# Redesigning a minibinder against the molybdopterin synthase sulfur carrier subunit

The target was the molybdopterin synthase sulfur carrier subunit from leotiomyceta.

Target sequence: MTPKPPAGHFNILYFASAGSYTSKNVEAFPAPLPLRKLFAMLEERYNGIRKSVLDHSLVTINLNYVDVPADNAEAGPDEVMIQEGDEVAIIPPVSSG

Starting binder sequence: SSAEFREFLKAAFRLARRPGKARAVHDYLRDILRANPERARTNPHYQMMGLVAELIERHLARQ

Backbone model:
């Protein structure tokens, strides 16, 4: 059971190795945030998470599957924004074995 | 194939977002896993279905 994020924030839910890497199941961050900046923000907080976890992860916003833009992508008119109250899930692939 | 599995997951998410459908999608995924216990432990696609079912369940709990 996850709580609602604080006012002005969104939540990230960490599954599988994402949970292991961060030692968290859920974490709140200030909203809004462009989706293109999500991975860089997480890398700043958790050194190495991008290569170890994020680059191959399934990402959703409120159960909406989203393709995360490349690290250095430019803002576009159709840019996805993570909004206050949103729930972002990081679901990395399970390793073989 | 991996491409077919990716499209399957996209369809599951799309359906789960429709009003009143999240429980049904969750139960469907759990039924597949329950019917295939060996694959649920060892097959990466089945394991991903389990994580998606867990996500849908958490979403339902927030409703």
């Amino acid at each position: 059971m996850t709580p609602k994020p604080p006012a002005g924030h969104f939540n990230i839910l960490y599954f599988a190795s994402a949970g292991s890497y961060t030692s968290k199941n859920v974490e709140a961050f200030p909203a809004p945030l462009p989706l293109r900046k999500l991975f860089a923000m997480l890398e700043e907080r958790y050194n190495g998470i991008r290569k170890s976890v994020l680059d191959h992860s399934l990402v959703t916003i409120n159960l909406n599957y989203v393709d995360v833009p490349a690290d250095n992508a430019e803002a576009g008119p159709d840019e996805v924004m993570i909004q206050e109250g949103d729930e972002v899930a990081i679901i990395p692939p399970v390793s073989s074995g | 194939s991996s491409a077919e599995f990716r499209e399957f997951l996209k369809a599951a998410f799309r359906l789960a977002r429709r009003p009143g459908k999240a429980r049904a999608v969750h139960d469907y995924l759990r039924d597949i896993l329950r019917a295939n216990p060996e694959r649920a432990r060892t097959n990466p696609h089945y394991q991903m279905m389990g994580l998606v079912a867990e996500l849908i369940e958490r979403h339902l709990a927030r409703q």

All structures and binding effects described here were predicted by computation, not measured in a laboratory.

## Design 1: R58M+R62Y

With R58M+R62Y in place, the binder was predicted to bind about as well as the starting design. On binder helix 4, M58 packed against target F15 just as the arginine had. Y62 gave up the salt bridge to target E87 and lay against target T2, while binder F13 gained contact with target Y65 and binder R17 hydrogen-bonded to the backbone of target L63. Gains and losses may have cancelled, and the starting design remained the baseline.

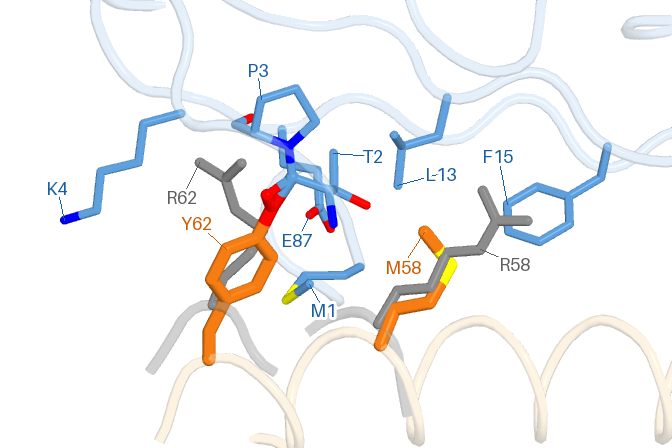
R58M and R62Y near target T2, F15 and E87, with old side chains in gray, new ones in orange and target residues in blue. Dashes in these pictures mark polar contacts in a single prediction; the text goes by what most predictions agree on, which may be fewer bonds.

## Design 2: L55T

Binding after L55T was predicted to be far weaker. Binder L55, on helix 4, had sat against target F15, L63 and A89, a hydrophobic patch, and the variant could not be placed reliably. Threonine is shorter, polar and branched at its beta carbon, so it probably suited both the patch and the helix poorly. The leucine stayed.

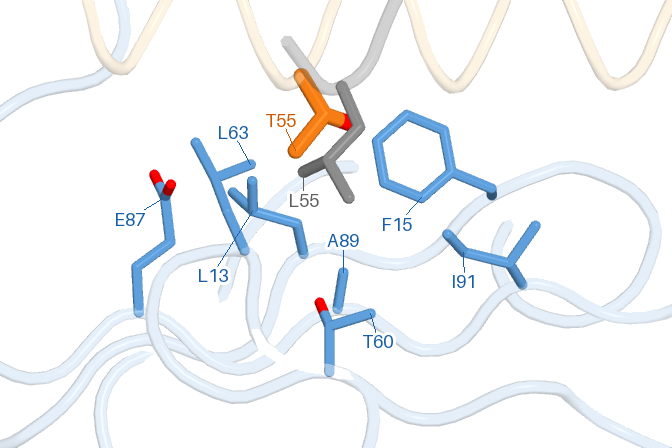
L55T among target F15, T60, L63, A89 and I91.

## Design 3: E54R+R62E

Following E54R+R62E, the modelled complex showed severely impaired binding, and both charge reversals were dropped. Binder E54 had rested on target F15, and binder R62 had paired with target E87. A glutamate at 62 could have repelled that acidic partner, but with no dependable structure, neither change could be singled out.

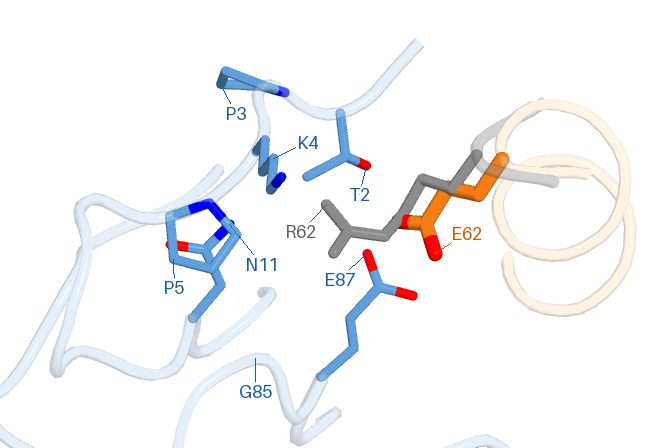
R62E beside target T2, K4 and E87.

## Design 4: Q47E+L55I+A61V+R62H

With Q47E+L55I+A61V+R62H on helix 4, the binder was expected to bind much worse, so the baseline held. Binder Q47 had touched target V94, L55 had covered the hydrophobic patch and R62 had bridged to target E87, while A61 had no consistent partner. No clear binding mode emerged. Isoleucine and valine both favor helices less than the residues they replaced, which may have contributed.

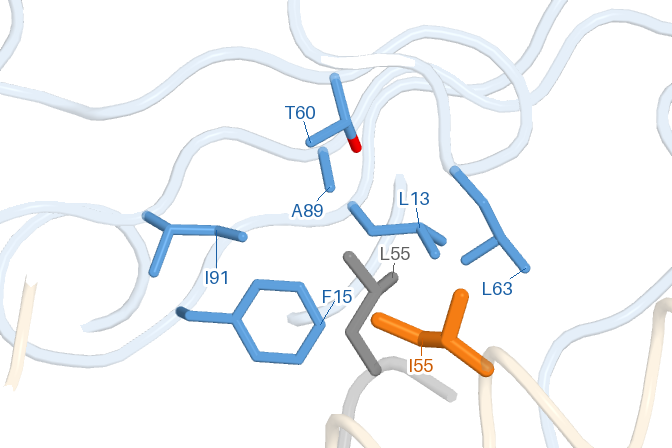
L55I facing target F15, L63, A89 and I91.

## Design 5: R17A+M48Q

Predicted binding after R17A+M48Q was far stronger, and this design became the baseline. On helix 1, A17 lost the arginine's hydrogen bond to the backbone of target N62 but still packed against target L63 and N64. On helix 4, M48 had leaned on target I91 and P93, whereas Q48 hydrogen-bonded to the backbone of target I91 and P92. Glutamine has roughly methionine's reach, with an amide tip that can satisfy exposed backbone groups.

Other contacts shifted too. Binder R6 left target Y65 for the backbone of target H56, binder L9 reached target L58, binder F13 reached target I91, and binder R58 came off target F15. The glutamine's bonds were an appealing explanation, but neither change was tested alone.

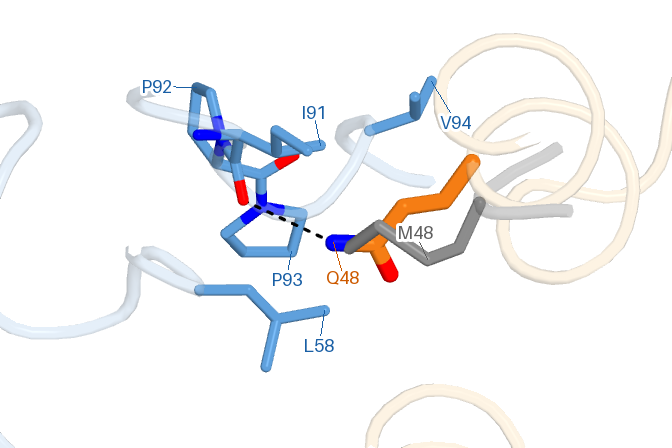
M48Q alongside target I91, P92, P93 and V94.

## Design 6: F13W+H59W

Following F13W+H59W, computed binding fell sharply, and the pair was discarded. Binder F13 had packed against target T60, L63 and I91, while binder H59 had touched target L63 and hydrogen-bonded to target E87. The variant had no trustworthy placement. Since both positions bordered the same target leucine, two bulky indole rings may have overcrowded that area.

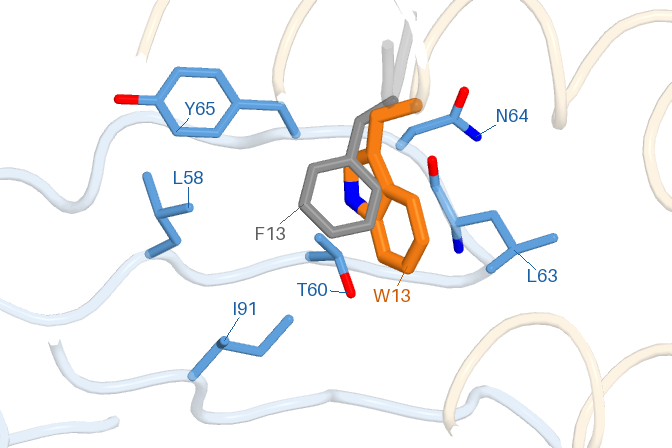
F13W near target T60, L63, Y65 and I91.

## Design 7: R6V+P44Q

Carrying R6V+P44Q, the binder was predicted to bind far worse, and neither change was kept. Binder R6 had hydrogen-bonded to the backbone of target H56, but the short valine only grazed target L58. On helix 4, P44 had packed against target V94 and S96, and Q44 met target S95 instead. Binder Q48 also lost its bond to the backbone of target I91, suggesting a disturbance that spread beyond the changed residues.

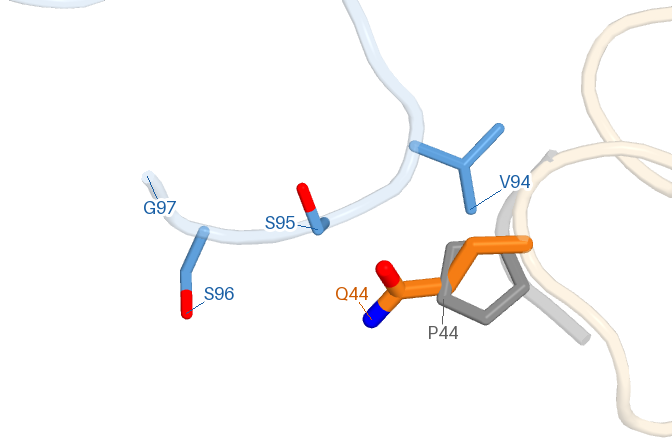
P44Q next to target V94, S95, S96 and G97.

## Design 8: R6E

Binding after R6E was computed to be much weaker, so the arginine stayed. The glutamate packed against target L58 but made no hydrogen bond to the backbone of target H56, and added packing between binder R62 and target E87 did not compensate. The negative charge may have mattered more than the missing bond, since in the starting design this position had been within salt-bridge reach of target D67.

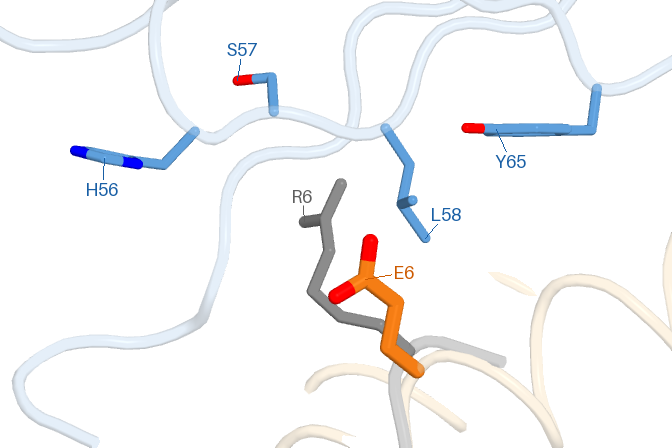
R6E with target H56, S57, L58 and Y65.

## Design 9: K10V+F13M+L55V+R62W

Following K10V+F13M+L55V+R62W, the modelled complex showed greatly impaired binding, and the set was rejected. Binder V10 still touched target Y65 but lost the lysine's hydrogen bond to it and its packing against target L58. Binder M13 kept target T60 and traded target L63 and I91 for Y65. Binder V55 kept target F15 and traded target L63 and A89 for I91. Binder W62 lay against target T2 and E87 without a salt bridge. Lost polar contacts and thinner coverage of the hydrophobic patch could both have contributed.

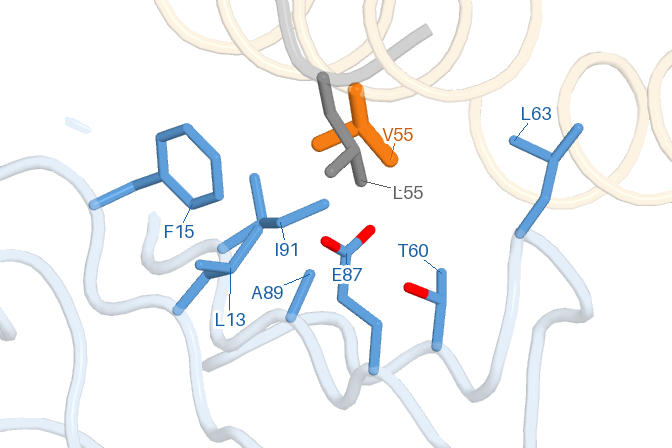
L55V opposite target F15, L63, A89 and I91.

## Design 10: R14K+R62K

With R14K+R62K in place, the binder was expected to bind worse, and both arginines were retained. Binder R14, on helix 1, had only brushed target Y65, and K14 made no lasting contact. Binder K62 preserved the salt bridge to target E87. Charge was conserved at both sites, and these small contact differences did not explain the decline.

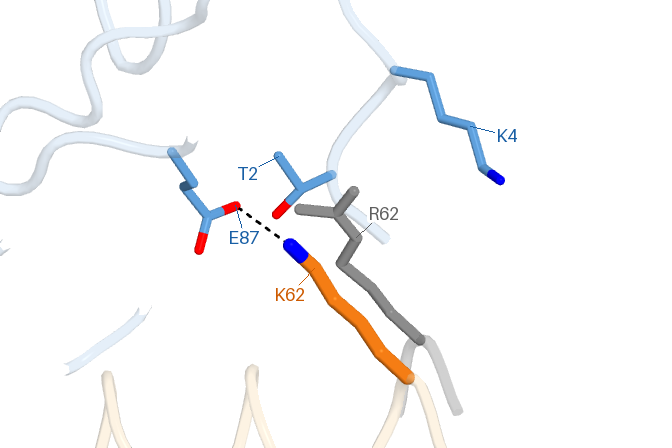
R62K close to target T2, K4 and E87.

## Design 11: L15I+A17Q+H45D+Q48M

Binding after L15I+A17Q+H45D+Q48M was predicted to be weaker, leaving the baseline unchanged. Binder positions 15 and 45 had no stable target contact before or after. Binder Q17 touched target N64 but no longer L63, and binder F13 lost target I91. Restoring M48 replaced the backbone hydrogen bonds with packing against target L58, I91 and P93. That fitted a preference for glutamine at 48, though the accompanying changes prevented a clean test.

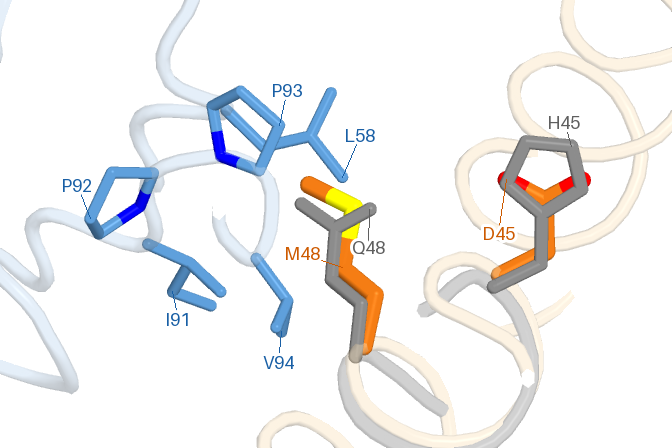
Q48M and H45D, drawn with target L58, I91, P92 and P93.

## Design 12: A17G+Q47M+Q48R+L55I

Following A17G+Q47M+Q48R+L55I, predicted binding deteriorated badly, with no convincing complex, and nothing was carried forward. In the baseline, binder A17 had met target L63 and N64, Q47 target V94, Q48 the target backbone, and L55 the hydrophobic patch. Glycine could have loosened helix 1, arginine could have overshot the glutamine's partners, and isoleucine again altered the shape at 55.

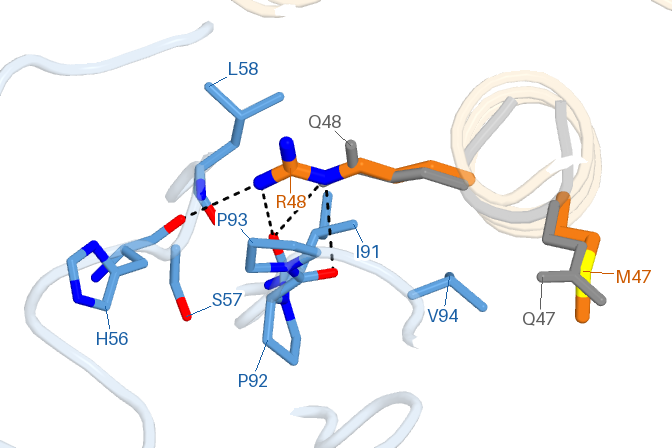
Q48R and Q47M around target I91, P92, P93 and V94.

## Design 13: F13R+Q48E+E54R+R58K

With F13R+Q48E+E54R+R58K, the binder was predicted to bind far worse and could not be positioned with confidence, so the baseline stood. F13R put a charge where a ring had packed against target T60, L63 and I91. Q48E removed the amide that could donate hydrogen bonds to the target backbone. Either looked costly, although the changes at binder E54 and R58, previously against target F15 and T2 respectively, could also have mattered.

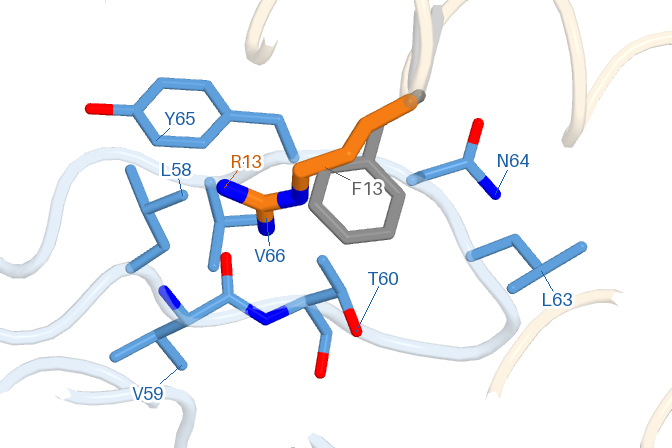
F13R superimposed on the baseline's pose, near target L58, T60, L63 and Y65.

## Design 14: F13L

Computed binding after F13L was stronger, making this the new baseline. The phenylalanine had contacted target T60, L63 and I91, while the leucine sat against target T60 and Y65. Binder R14 now packed against target Y65 too, and binder L55 reached target I91. As a lone change, F13L earned the credit. A smaller side chain that was still hydrophobic and helix-friendly may have let both helices settle more comfortably on the target.

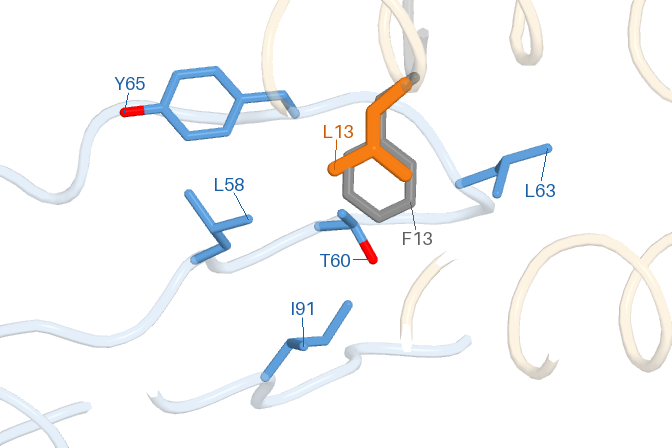
F13L amid target T60, L63, Y65 and I91.

## Design 15: L51W

Following L51W, the modelled complex showed impaired binding, and the leucine was kept. Binder L51, on helix 4, had spanned target F15 and I91. The tryptophan retained target F15 but touched A16 in place of I91, and binder L13 lost contact with target Y65. The larger ring apparently could not occupy the leucine's spot and may have nudged the binder out of position.

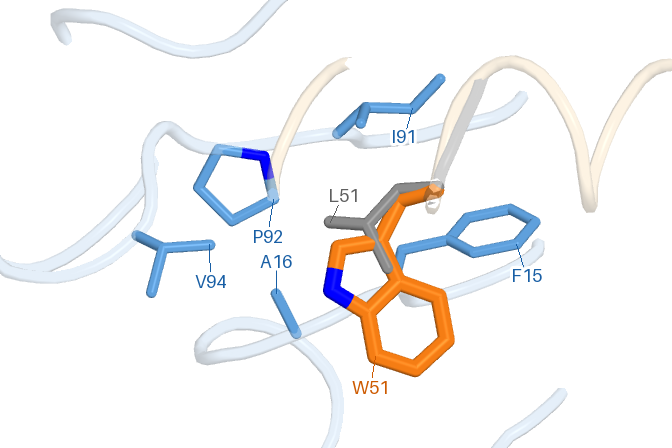
L51W by target F15, A16 and I91.

## Design 16: K10Y+R58Y

With K10Y+R58Y in place, the binder was expected to bind much worse, and the pair was dropped. Binder Y10 still packed against target L58 and Y65 but lacked the lysine's hydrogen bond to the latter. Binder Y58 packed against target T2, L13 and E87, where the arginine had made only glancing contacts.

Meanwhile, binder R6 lost its bond to target H56, binder L9 left target L58, and binder L13 left target T60. Extra packing on helix 4 seemingly could not make up for a poorly seated helix 1.

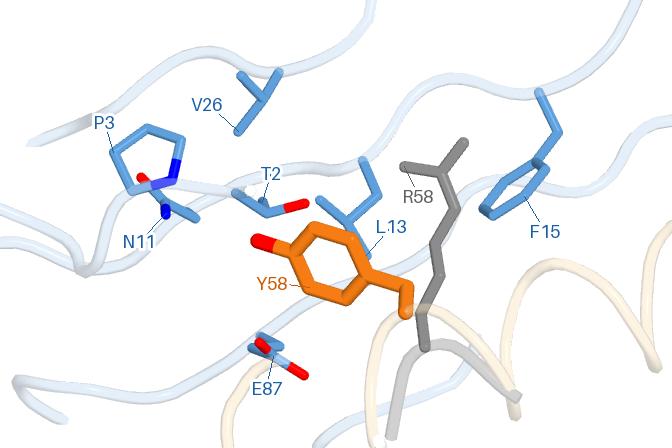
R58Y near target T2, L13, F15 and E87.

## Design 17: L13V+R14V+A17L+R58H

Binding after L13V+R14V+A17L+R58H was predicted to be far weaker, with no reliable arrangement, so the baseline held. Binder L13 had contacted target T60 and Y65, R14 target Y65, and A17 target L63 and N64, while R58 had been marginal. Adjacent valines may have destabilized helix 1 and shortened its reach, but the individual effects could not be separated.

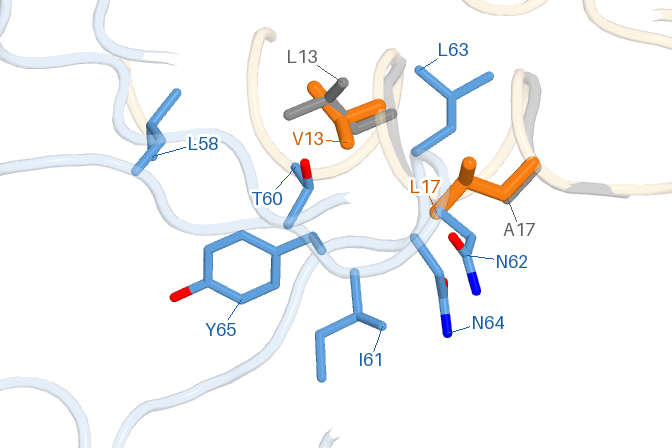
L13V and A17L overlaid on the baseline's pose, with target T60, L63, N64 and Y65.

## Design 18: R6I+Q47L+A53V+R62Q

Following R6I+Q47L+A53V+R62Q, the modelled complex showed improved binding, and all four changes entered the baseline. Binder L47 packed against target V94 as the glutamine had, now matching one nonpolar side chain with another. Binder Q62 hydrogen-bonded to target E87, replacing a salt bridge to it and packing against target T2. Position 53 still had no regular target contact.

There were losses as well. Binder I6 only skimmed target L58, giving up the arginine's bonds to the backbone of target H56 and S57, and binder V52 and L55 both lost target I91. Those contacts were evidently dispensable in this combination.

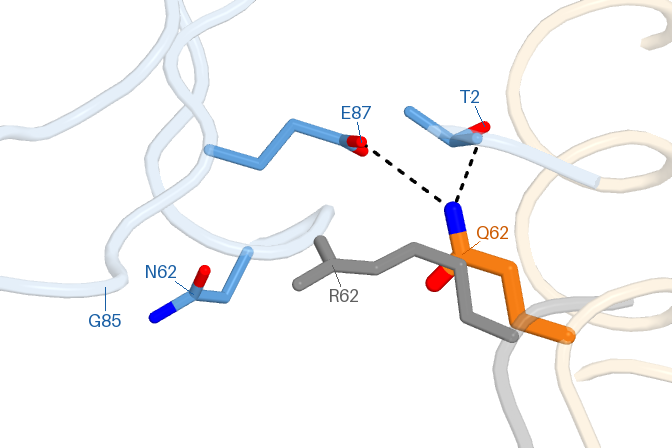
R62Q beside target T2, G85 and E87.

## Design 19: L47Q

With L47Q in place, the binder was predicted to bind worse, so the leucine stayed. Both residues packed against target V94, and binder L55 even regained target I91. This reversal isolated position 47 and indicated that leucine had contributed to the previous gain, probably because it covered the target's valine more favorably than a polar amide did.

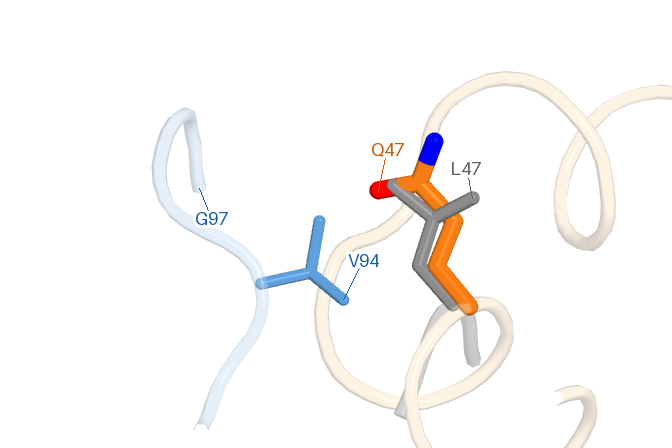
L47Q next to target V94 and G97.

## The final binder

Design 18 was the best overall, with far stronger predicted binding than the start and a confidently modelled interface. It carried R6I+F13L+R17A+Q47L+M48Q+A53V+R62Q.

Final binder sequence: SSAEFIEFLKAALRLAARPGKARAVHDYLRDILRANPERARTNPHYLQMGLVVELIERHLAQQ

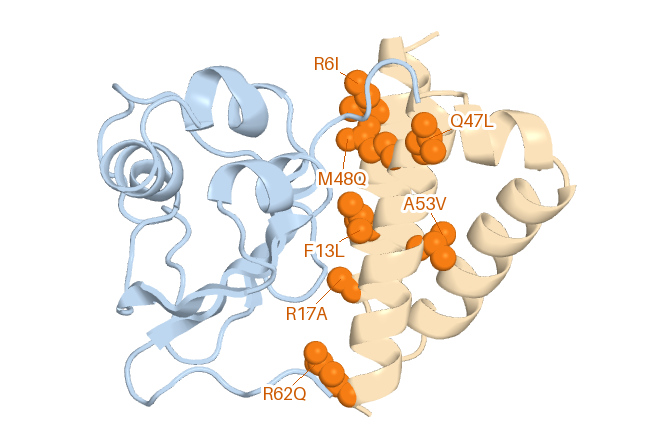
The whole final complex, with the target in pale blue, the binder in pale orange and side chains that differ from the start as orange spheres.

## What this target wants from a binder

The predictions favored leucines across the hydrophobic center: binder L13 against target T60 and Y65, L47 against target V94, L51 against target F15, I91 and V94, and L55 against target F15, T60, L63 and A89. Single changes supported each, with leucine outperforming phenylalanine, glutamine, tryptophan and threonine, respectively.

Around that center, the favored design placed hydrogen-bonding side chains: binder Q48 to the backbone of target I91 and P92, K10 to target Y65, and Q62 to target E87. A small alanine at binder position 17 sufficed against target L63 and N64. These preferences were less certain because they came from combined changes.

The predictions argued against glutamate at binder position 6, tryptophan at 51 and threonine at 55. In combinations, they also disfavored other beta-branched residues at 55, charges at 13 or 48, and tryptophans at 13 and 59. Overall, they rewarded medium-sized hydrophobic side chains and well-placed hydrogen bonds over added bulk.